# Designing a minibinder for an AsnC family regulator

The target is an AsnC family transcriptional regulator from Maricaulaceae, possibly just one domain of it. The binding site covers the face and edges of a beta sheet, along with neighboring loops.

The target sequence: MRQFYIFIKCELGKTYDVASALVDTLEETRQVHSVSGAFDLLAQFAVDSEADIGRFVNLKVQTISGVKDTQTIICFNAFTRDRGLGD

The starting design, a 94-residue minibinder: SPVLRMLMKIVDKIENLAKEVVRNSSFADKVKDFAEEAKSIRESYEGVEGVTVSYGETIFAALFKVEGVNYMILLFVDEKGEVSISLSEYEVLN

Computed backbone of the complex, before any changes:
């Protein structure tokens, strides 16, 4: 499984409907959070390691009624809290 | 790495702010305090570029670039009020 994030901009008044659709209709959805600023939602997904993330986003996320724009974020080299940084 | 040490100081400040805000503040104060921290990131570290901040009641995300490398700080507050924070490199998928 590969995990990634999508920032989602929604049409005015559609944020709840989009969040509900992400949770209710897509098995790949792990978390959905409301945000302010440039975007309206931050969503986390997990897909099969062989899956085409770009195709998933285009066909399954960008097609949800009320989605205006998306920005897909692929994370790597994550820093963990259990590193020894003691002084 | 001097860059990593600076980034960890920023992470620690944000995490400590989040814990204080969760315990002691209204939602409006939380939004204001996180927005002010985003400005502080832009102003306090000379090499930081392109700061974008998204935040809400349960999450804070800051995306920025340092010396050509994209970083994301992601902070999450769970239903018990416990704060978790991560720093990662990232790419935008086109």

Every structure and binding effect here is a computational prediction, with no experimental measurement behind it. In each step, a script makes two mutations in the incumbent, the best design so far.

## The sheet face and the paired strands

Q: What happens in step 1, with isoleucine in place of Met72 and methionine in place of Ser88? The binder's Met72, on its third strand, rests against target Tyr5 and Ile73. Its Ser88, on the fourth strand, meets target Ala78.

A: The predicted effect is neutral, and the starting design stays. Ile72 only grazes target Ile73 and Cys75, while Met88 reaches target Cys75 as well as Ala78. A loss at one position may offset a gain at the other.

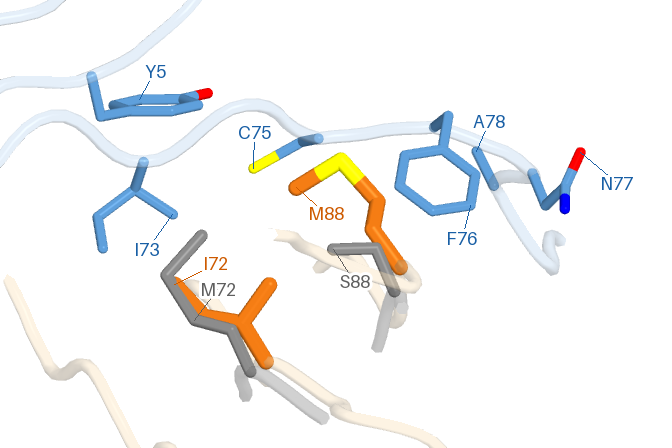
Isoleucine in place of Met72 and methionine in place of Ser88 near target Tyr5, Ile73, Cys75 and Ala78, with old side chains gray, new ones orange and target residues blue. Throughout, dashed lines are the polar contacts of just the one model drawn; only those that persist from model to model count as bonds in the text.

Q: Step 2 puts lysine in place of Leu87 and arginine in place of Tyr90, both on the fourth strand. Leu87 meets target Phe79 through packing and a backbone hydrogen bond, and Tyr90 covers target Ile73 and Cys75. How does the design fare?

A: The predicted effect is strongly negative. No reliable bound arrangement emerges, so there are no new contacts to read. Charged side chains are probably poor partners for this nonpolar surface, though the two mutations cannot be judged separately.

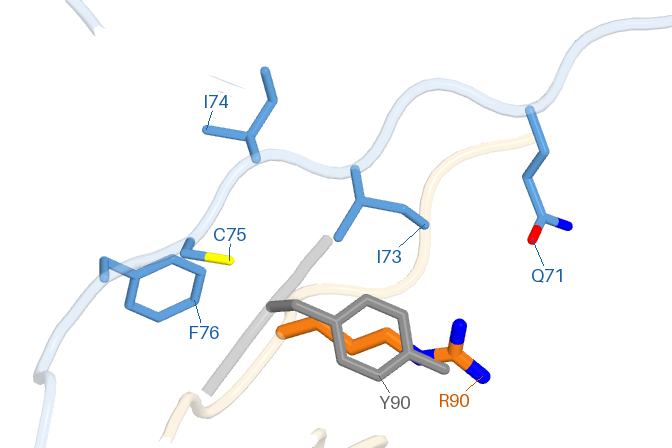
Arginine in place of Tyr90 near target Ile73 and Cys75, with the variant overlaid on the earlier design's pose.

Q: What about step 3, with valine in place of Ser54 and phenylalanine in place of Met72? Ser54, on the first strand, touches target Val35, and Met72 lies against target Tyr5 and Ile73.

A: With a positive predicted effect, this variant becomes the incumbent. Val54 nestles among target Phe7, Val35 and Phe39, and Phe72 spans target Tyr5, Phe7, Ile73 and Cys75. The pair's broader hydrophobic coverage plausibly outweighs losses elsewhere, including a hydrogen bond from binder Thr58 to target His33.

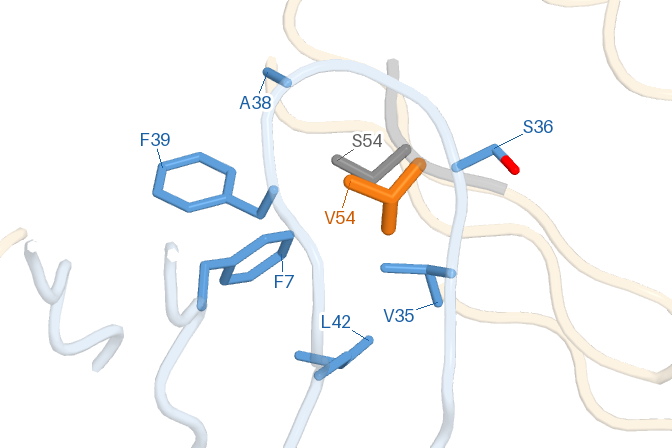
Valine in place of Ser54 near target Phe7, Val35 and Phe39.

Q: Step 4 tries proline in place of Leu87 and leucine in place of Glu89. Leu87 pairs its backbone with target Phe79. Glu89 does the same with target Phe76, hydrogen-bonds to target Asn77 and touches Phe79. What follows?

A: The pair has a large negative predicted effect. Pro87 merely brushes target Thr80, and Leu89 keeps only the contact with target Phe79. The hydrogen bonds at both positions vanish. Proline lacks a backbone amide hydrogen and fits strands poorly, so it likely helps unzip the pairing.

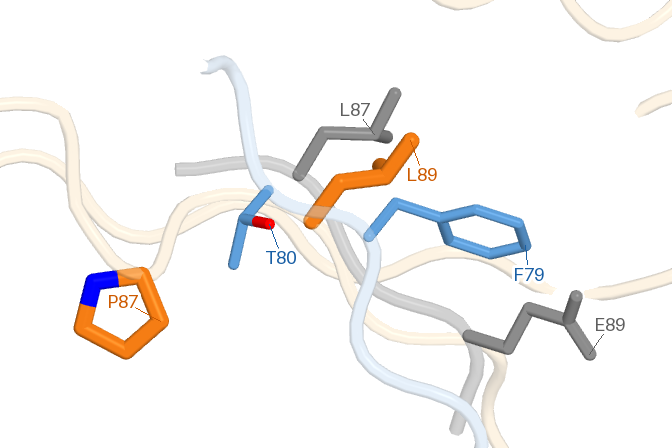
Proline in place of Leu87 and leucine in place of Glu89 near target Phe79 and Thr80, with the old binder overlaid on the new pose.

## Around the borders of the sheet

Q: How does step 5 turn out, with asparagine in place of Asp12 and methionine in place of Tyr55? Asp12, on the first helix, forms a salt bridge with target Arg81. Tyr55, on the first strand, leans on target Ser36 and bonds to its backbone.

A: Here the predicted effect is negative. Asn12 hardly reaches Arg81. Met55 keeps the backbone pairing with Ser36 but not the packing, and neighboring Val54 loses target Phe39. The cause could be the missing salt bridge, looser packing along the first strand, or both.

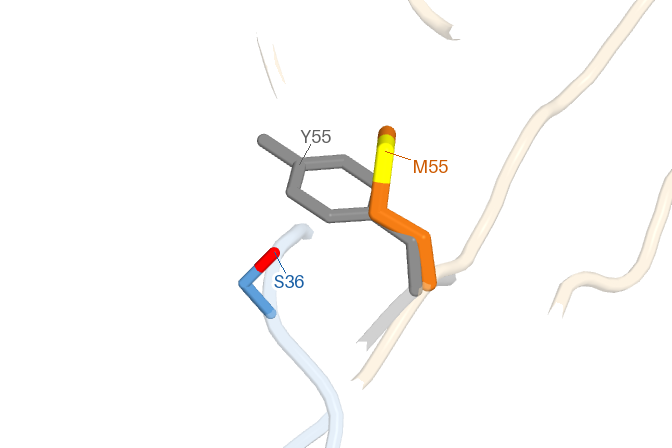
Methionine in place of Tyr55 beside target Ser36.

Q: Step 6 brings phenylalanine in place of Leu63 and glutamate in place of Val92. Leu63, on the second strand, contacts target Phe7 and Ile73, while Val92, on the fourth, contacts target Gln71. Which way does it go?

A: The predicted effect comes out negative. Phe63 keeps leucine's partners and adds target Phe39 and Gln71, but Glu92 only skims target Gln71 and Thr72. Perhaps the ring crowds the interface, or perhaps losing valine, a good strand former, costs more than the ring adds.

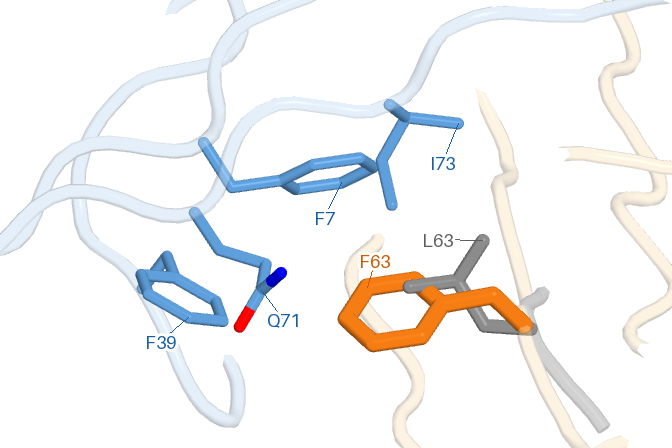
Phenylalanine in place of Leu63 among target Phe7, Phe39, Gln71 and Ile73.

Q: What comes of methionine in place of Phe76 and aspartate in place of Ser84 in step 7? The binder's Phe76, on the third strand, sits against target His33. Ser84, on the fourth, has no lasting target contact.

A: The predicted effect is positive, and both mutations join the incumbent. Met76 makes only glancing contact with target Gln31 and His33, and Asp84 finds no regular partner. Elsewhere, binder Tyr90 regains target Cys75 while other packing is lost. These contacts do not explain the gain.

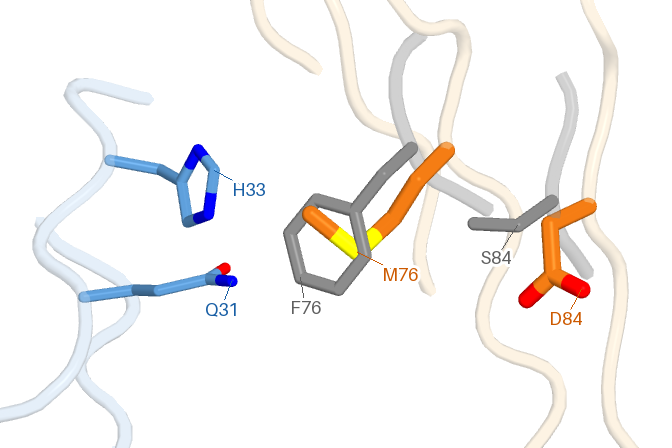
Methionine in place of Phe76 and aspartate in place of Ser84, with target Gln31 and His33.

## The target's tail and the adjoining sheet

Q: Step 8 puts glutamate in place of both Leu4 and Met8 on the first helix. Both face the target's C-terminal tail, where Leu4 touches target Phe79 and Asp87, and Met8 touches target Leu85. What is the result?

A: A negative predicted effect leaves the incumbent standing. Glu8 still meets Leu85, but Glu4 loses Phe79 and scarcely contacts the target's Asp87. Added negative charge may be unwelcome beside that aspartate and the tail's hydrophobic side chains.

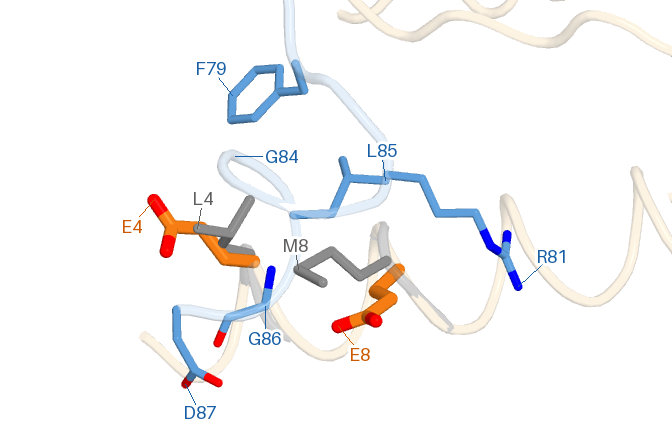
Glutamate in place of Leu4 and Met8 near target Phe79, Leu85 and Asp87.

Q: And step 9, with glutamate in place of both Lys13 and Met76? Lys13, on the first helix, has no consistent target partner, and Met76 lightly brushes target Gln31 and His33.

A: The predicted effect is neutral, so neither is kept. Glu13 makes no stable contact, and Glu76 is as loosely engaged as the methionine. Both positions seem to tolerate an acidic side chain, presumably because neither is tightly buried against the target.

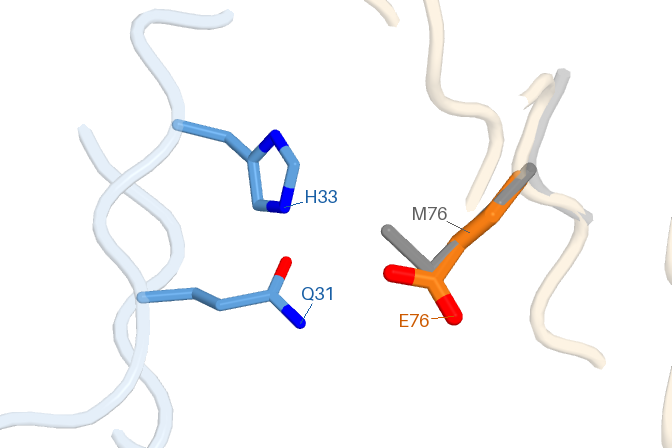
Glutamate in place of Met76 near target Gln31 and His33.

Q: Step 10 has methionine in place of Phe72 and glutamate in place of Ser88. In this incumbent, Phe72 covers target Tyr5, Phe7 and Cys75, and Ser88 touches target Ala78. How does it compare?

A: Together they have a negative predicted effect. Met72 holds Tyr5 and Phe7 and trades Cys75 for target Ile73, while Glu88 lies against Cys75 and Ala78. Since methionine still packs well, the likelier cost is a carboxylate pressed onto a nonpolar patch.

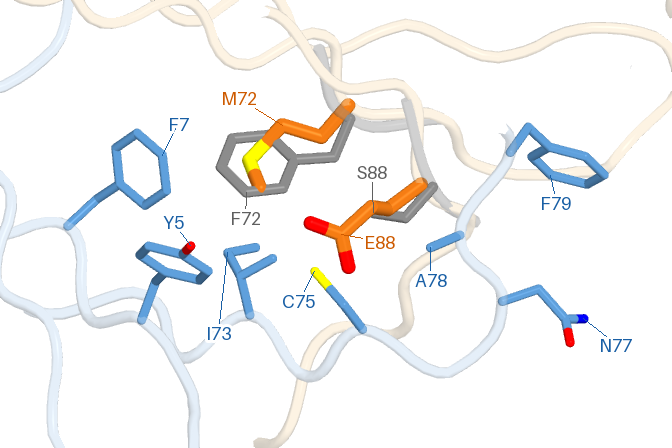
Methionine in place of Phe72 and glutamate in place of Ser88 near target Tyr5, Phe7, Cys75 and Ala78.

Q: What does step 11 do, with glutamine in place of Leu4 and alanine in place of Asp12? Leu4 rests on target Phe79 and Asp87, and Asp12 makes its salt bridge to target Arg81.

A: The incumbent stays, as the predicted effect is neutral. Gln4 only grazes Phe79, and Ala12 lets go of the target. The salt bridge appears dispensable, perhaps because binder Glu15 can also pair with Arg81. That points toward the loss of Tyr55 as the trouble in step 5.

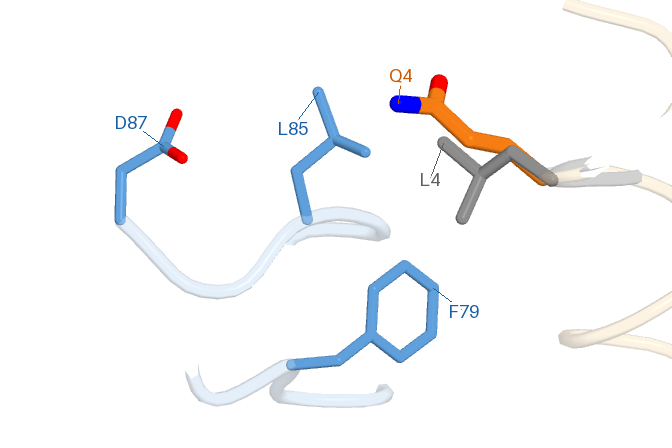
Glutamine in place of Leu4 near target Phe79, Leu85 and Asp87.

Q: Step 12 introduces arginine in place of Leu4 and isoleucine in place of Arg42. Leu4 contacts target Phe79 and Asp87, whereas Arg42, on the second helix, has no regular target contact. What happens?

A: The predicted effect is positive, making this the incumbent. Arg4 lies along Phe79 and hydrogen-bonds to the backbone of target Thr80, despite the like charge of target Arg83 nearby. Binder Leu7 and Tyr71 also close in on Phe79, though binder Val53 loses a backbone bond to target Ala38. A closer fit to the tail may help, but Ile42, still outside the interface, could also act through the binder's fold.

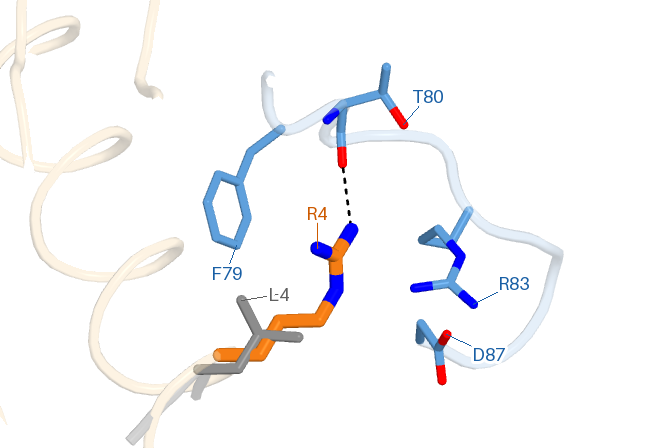
Arginine in place of Leu4 near target Phe79, Thr80 and Arg83.

## Across the sheet and along its edge

Q: What is the effect of tyrosine in place of Leu74 and lysine in place of Tyr90 in step 13? Leu74, on the third strand, meets target Tyr5, and Tyr90 lies over target Ile73 and Cys75.

A: The predicted effect is sharply negative. Tyr74 reaches target Leu42 as well as Tyr5, while Lys90 retains only Ile73. As in step 2, a positive charge replaces a ring over hydrophobic residues, which makes position 90 the main suspect, although neither step isolates it.

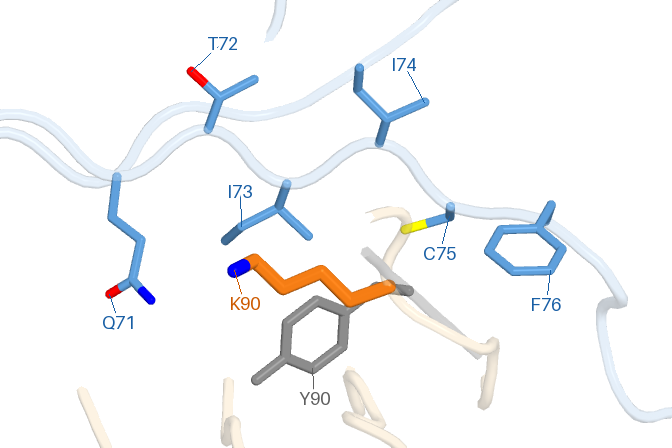
Lysine in place of Tyr90 near target Ile73 and Cys75.

Q: Step 14 sets phenylalanine in place of Tyr90 and asparagine in place of Glu91. Tyr90 covers target Ile73 and Cys75, and Glu91 pairs its backbone with target Ile74 while touching target Phe76. How does this one fare?

A: Its predicted effect is neutral, and the incumbent is unchanged. Phe90 and Asn91 reproduce those contacts. This suggests that position 90 needs the ring more than the hydroxyl, and that position 91 works mainly through its backbone.

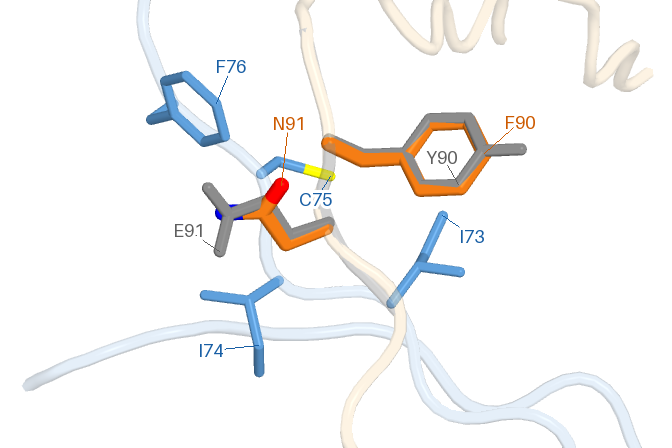
Phenylalanine in place of Tyr90 and asparagine in place of Glu91 along target Ile73, Ile74, Cys75 and Phe76.

Q: What about leucine in place of Ile59 and isoleucine in place of Phe72 in step 15? Ile59, on the second strand, touches target His33, and Phe72 spans target Tyr5, Phe7, Ile73 and Cys75.

A: For this pair, the predicted effect is negative. Leu59 keeps His33 and adds target Leu42, but Ile72 loses both aromatic partners and just skims Ile73 and Cys75. Isoleucine seems too short to bridge the patch. It makes equally thin contact in step 1, where Met88 may compensate and there is less to lose.

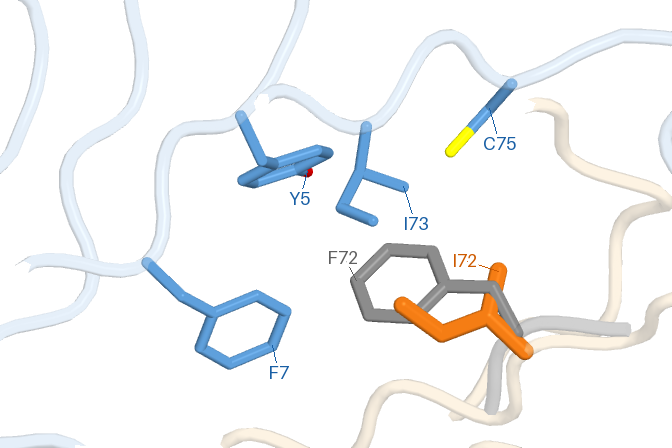
Isoleucine in place of Phe72 near target Tyr5, Phe7, Ile73 and Cys75.

Q: Step 16 tries serine in place of Ile59 and tryptophan in place of Leu93. Ile59 rests on target His33. Leu93, just beyond the fourth strand, fits against target Ile53, Thr72 and Ile74 and bonds to Thr72's backbone. What follows?

A: There is a large negative predicted effect. Yet Ser59 and Trp93 keep the same partners, so the contacts offer no clear explanation. Serine may be too small and polar for its strand, or tryptophan too bulky for the leucine's niche.

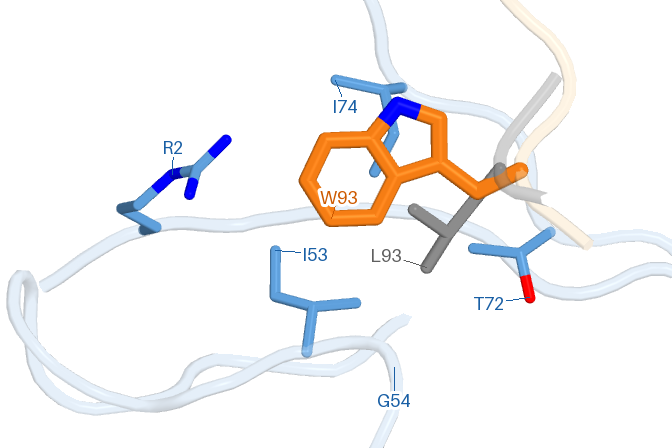
Tryptophan in place of Leu93 near target Ile53, Thr72 and Ile74.

Q: How does step 17 go, with leucine in place of Arg4 and methionine in place of Phe72? Arg4 engages target Phe79 and Thr80, close to target Arg83, while Phe72 covers target Tyr5, Phe7, Ile73 and Cys75.

A: The predicted effect is neutral, and neither reversion is adopted. Leu4 still touches Phe79, and Met72 reaches Tyr5, Phe7 and Cys75. Arg4 and Phe72 thus look replaceable here, so their companions, Ile42 and Val54, may account for some of the earlier gains.

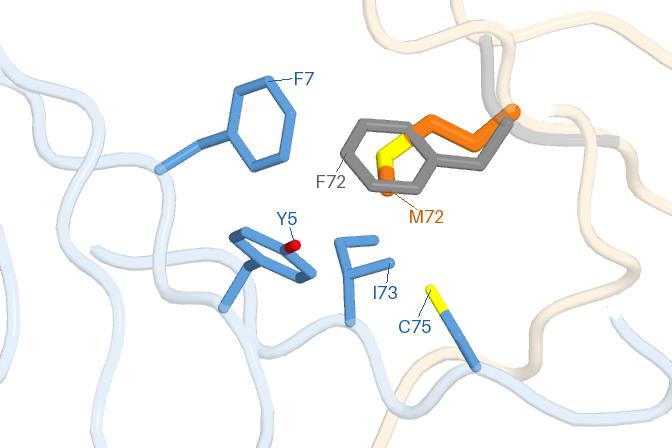
Methionine in place of Phe72 near target Tyr5, Phe7, Ile73 and Cys75.

## The whole interface

The best design is the incumbent from step 12, predicted to be far better than the start, with a confidently modelled interface. It carries the mutations to Arg4, Ile42, Val54, Phe72, Met76 and Asp84.

Its sequence: SPVRRMLMKIVDKIENLAKEVVRNSSFADKVKDFAEEAKSIIESYEGVEGVTVVYGETIFAALFKVEGVNYFILLMVDEKGEVDISLSEYEVLN

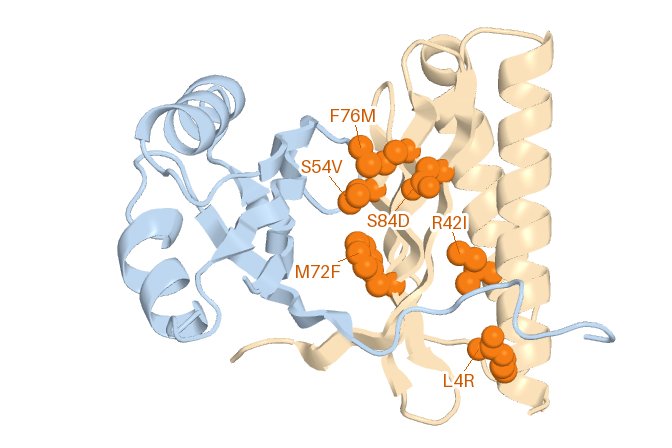
The final complex, with the target pale blue, the binder pale orange and side chains that differ from the start as orange spheres.

The predictions favor a binder that extends the target's sheet. The backbones of binder residues 87, 89, 91 and 93 pair with target Phe79, Phe76, Ile74 and Thr72, respectively, while binder Tyr55 pairs with target Ser36.

Across the sheet face, they favor hydrophobic side chains that fit. That means valine at binder position 54, phenylalanine or methionine at 72, and an aromatic ring at 90, with Ile59, Leu63, Leu74, Val92 and Leu93 best left alone. At the target's tail, leucine, glutamine and arginine all serve at binder position 4, and the salt bridge from Asp12 appears optional.

Because mutations come in pairs, the warnings are inferences. The predictions argue against proline in the pairing strand, charge at binder positions 87, 88 and 90, glutamates at 4 and 8 together, trading Phe72 for isoleucine, and combining serine at 59 with tryptophan at 93.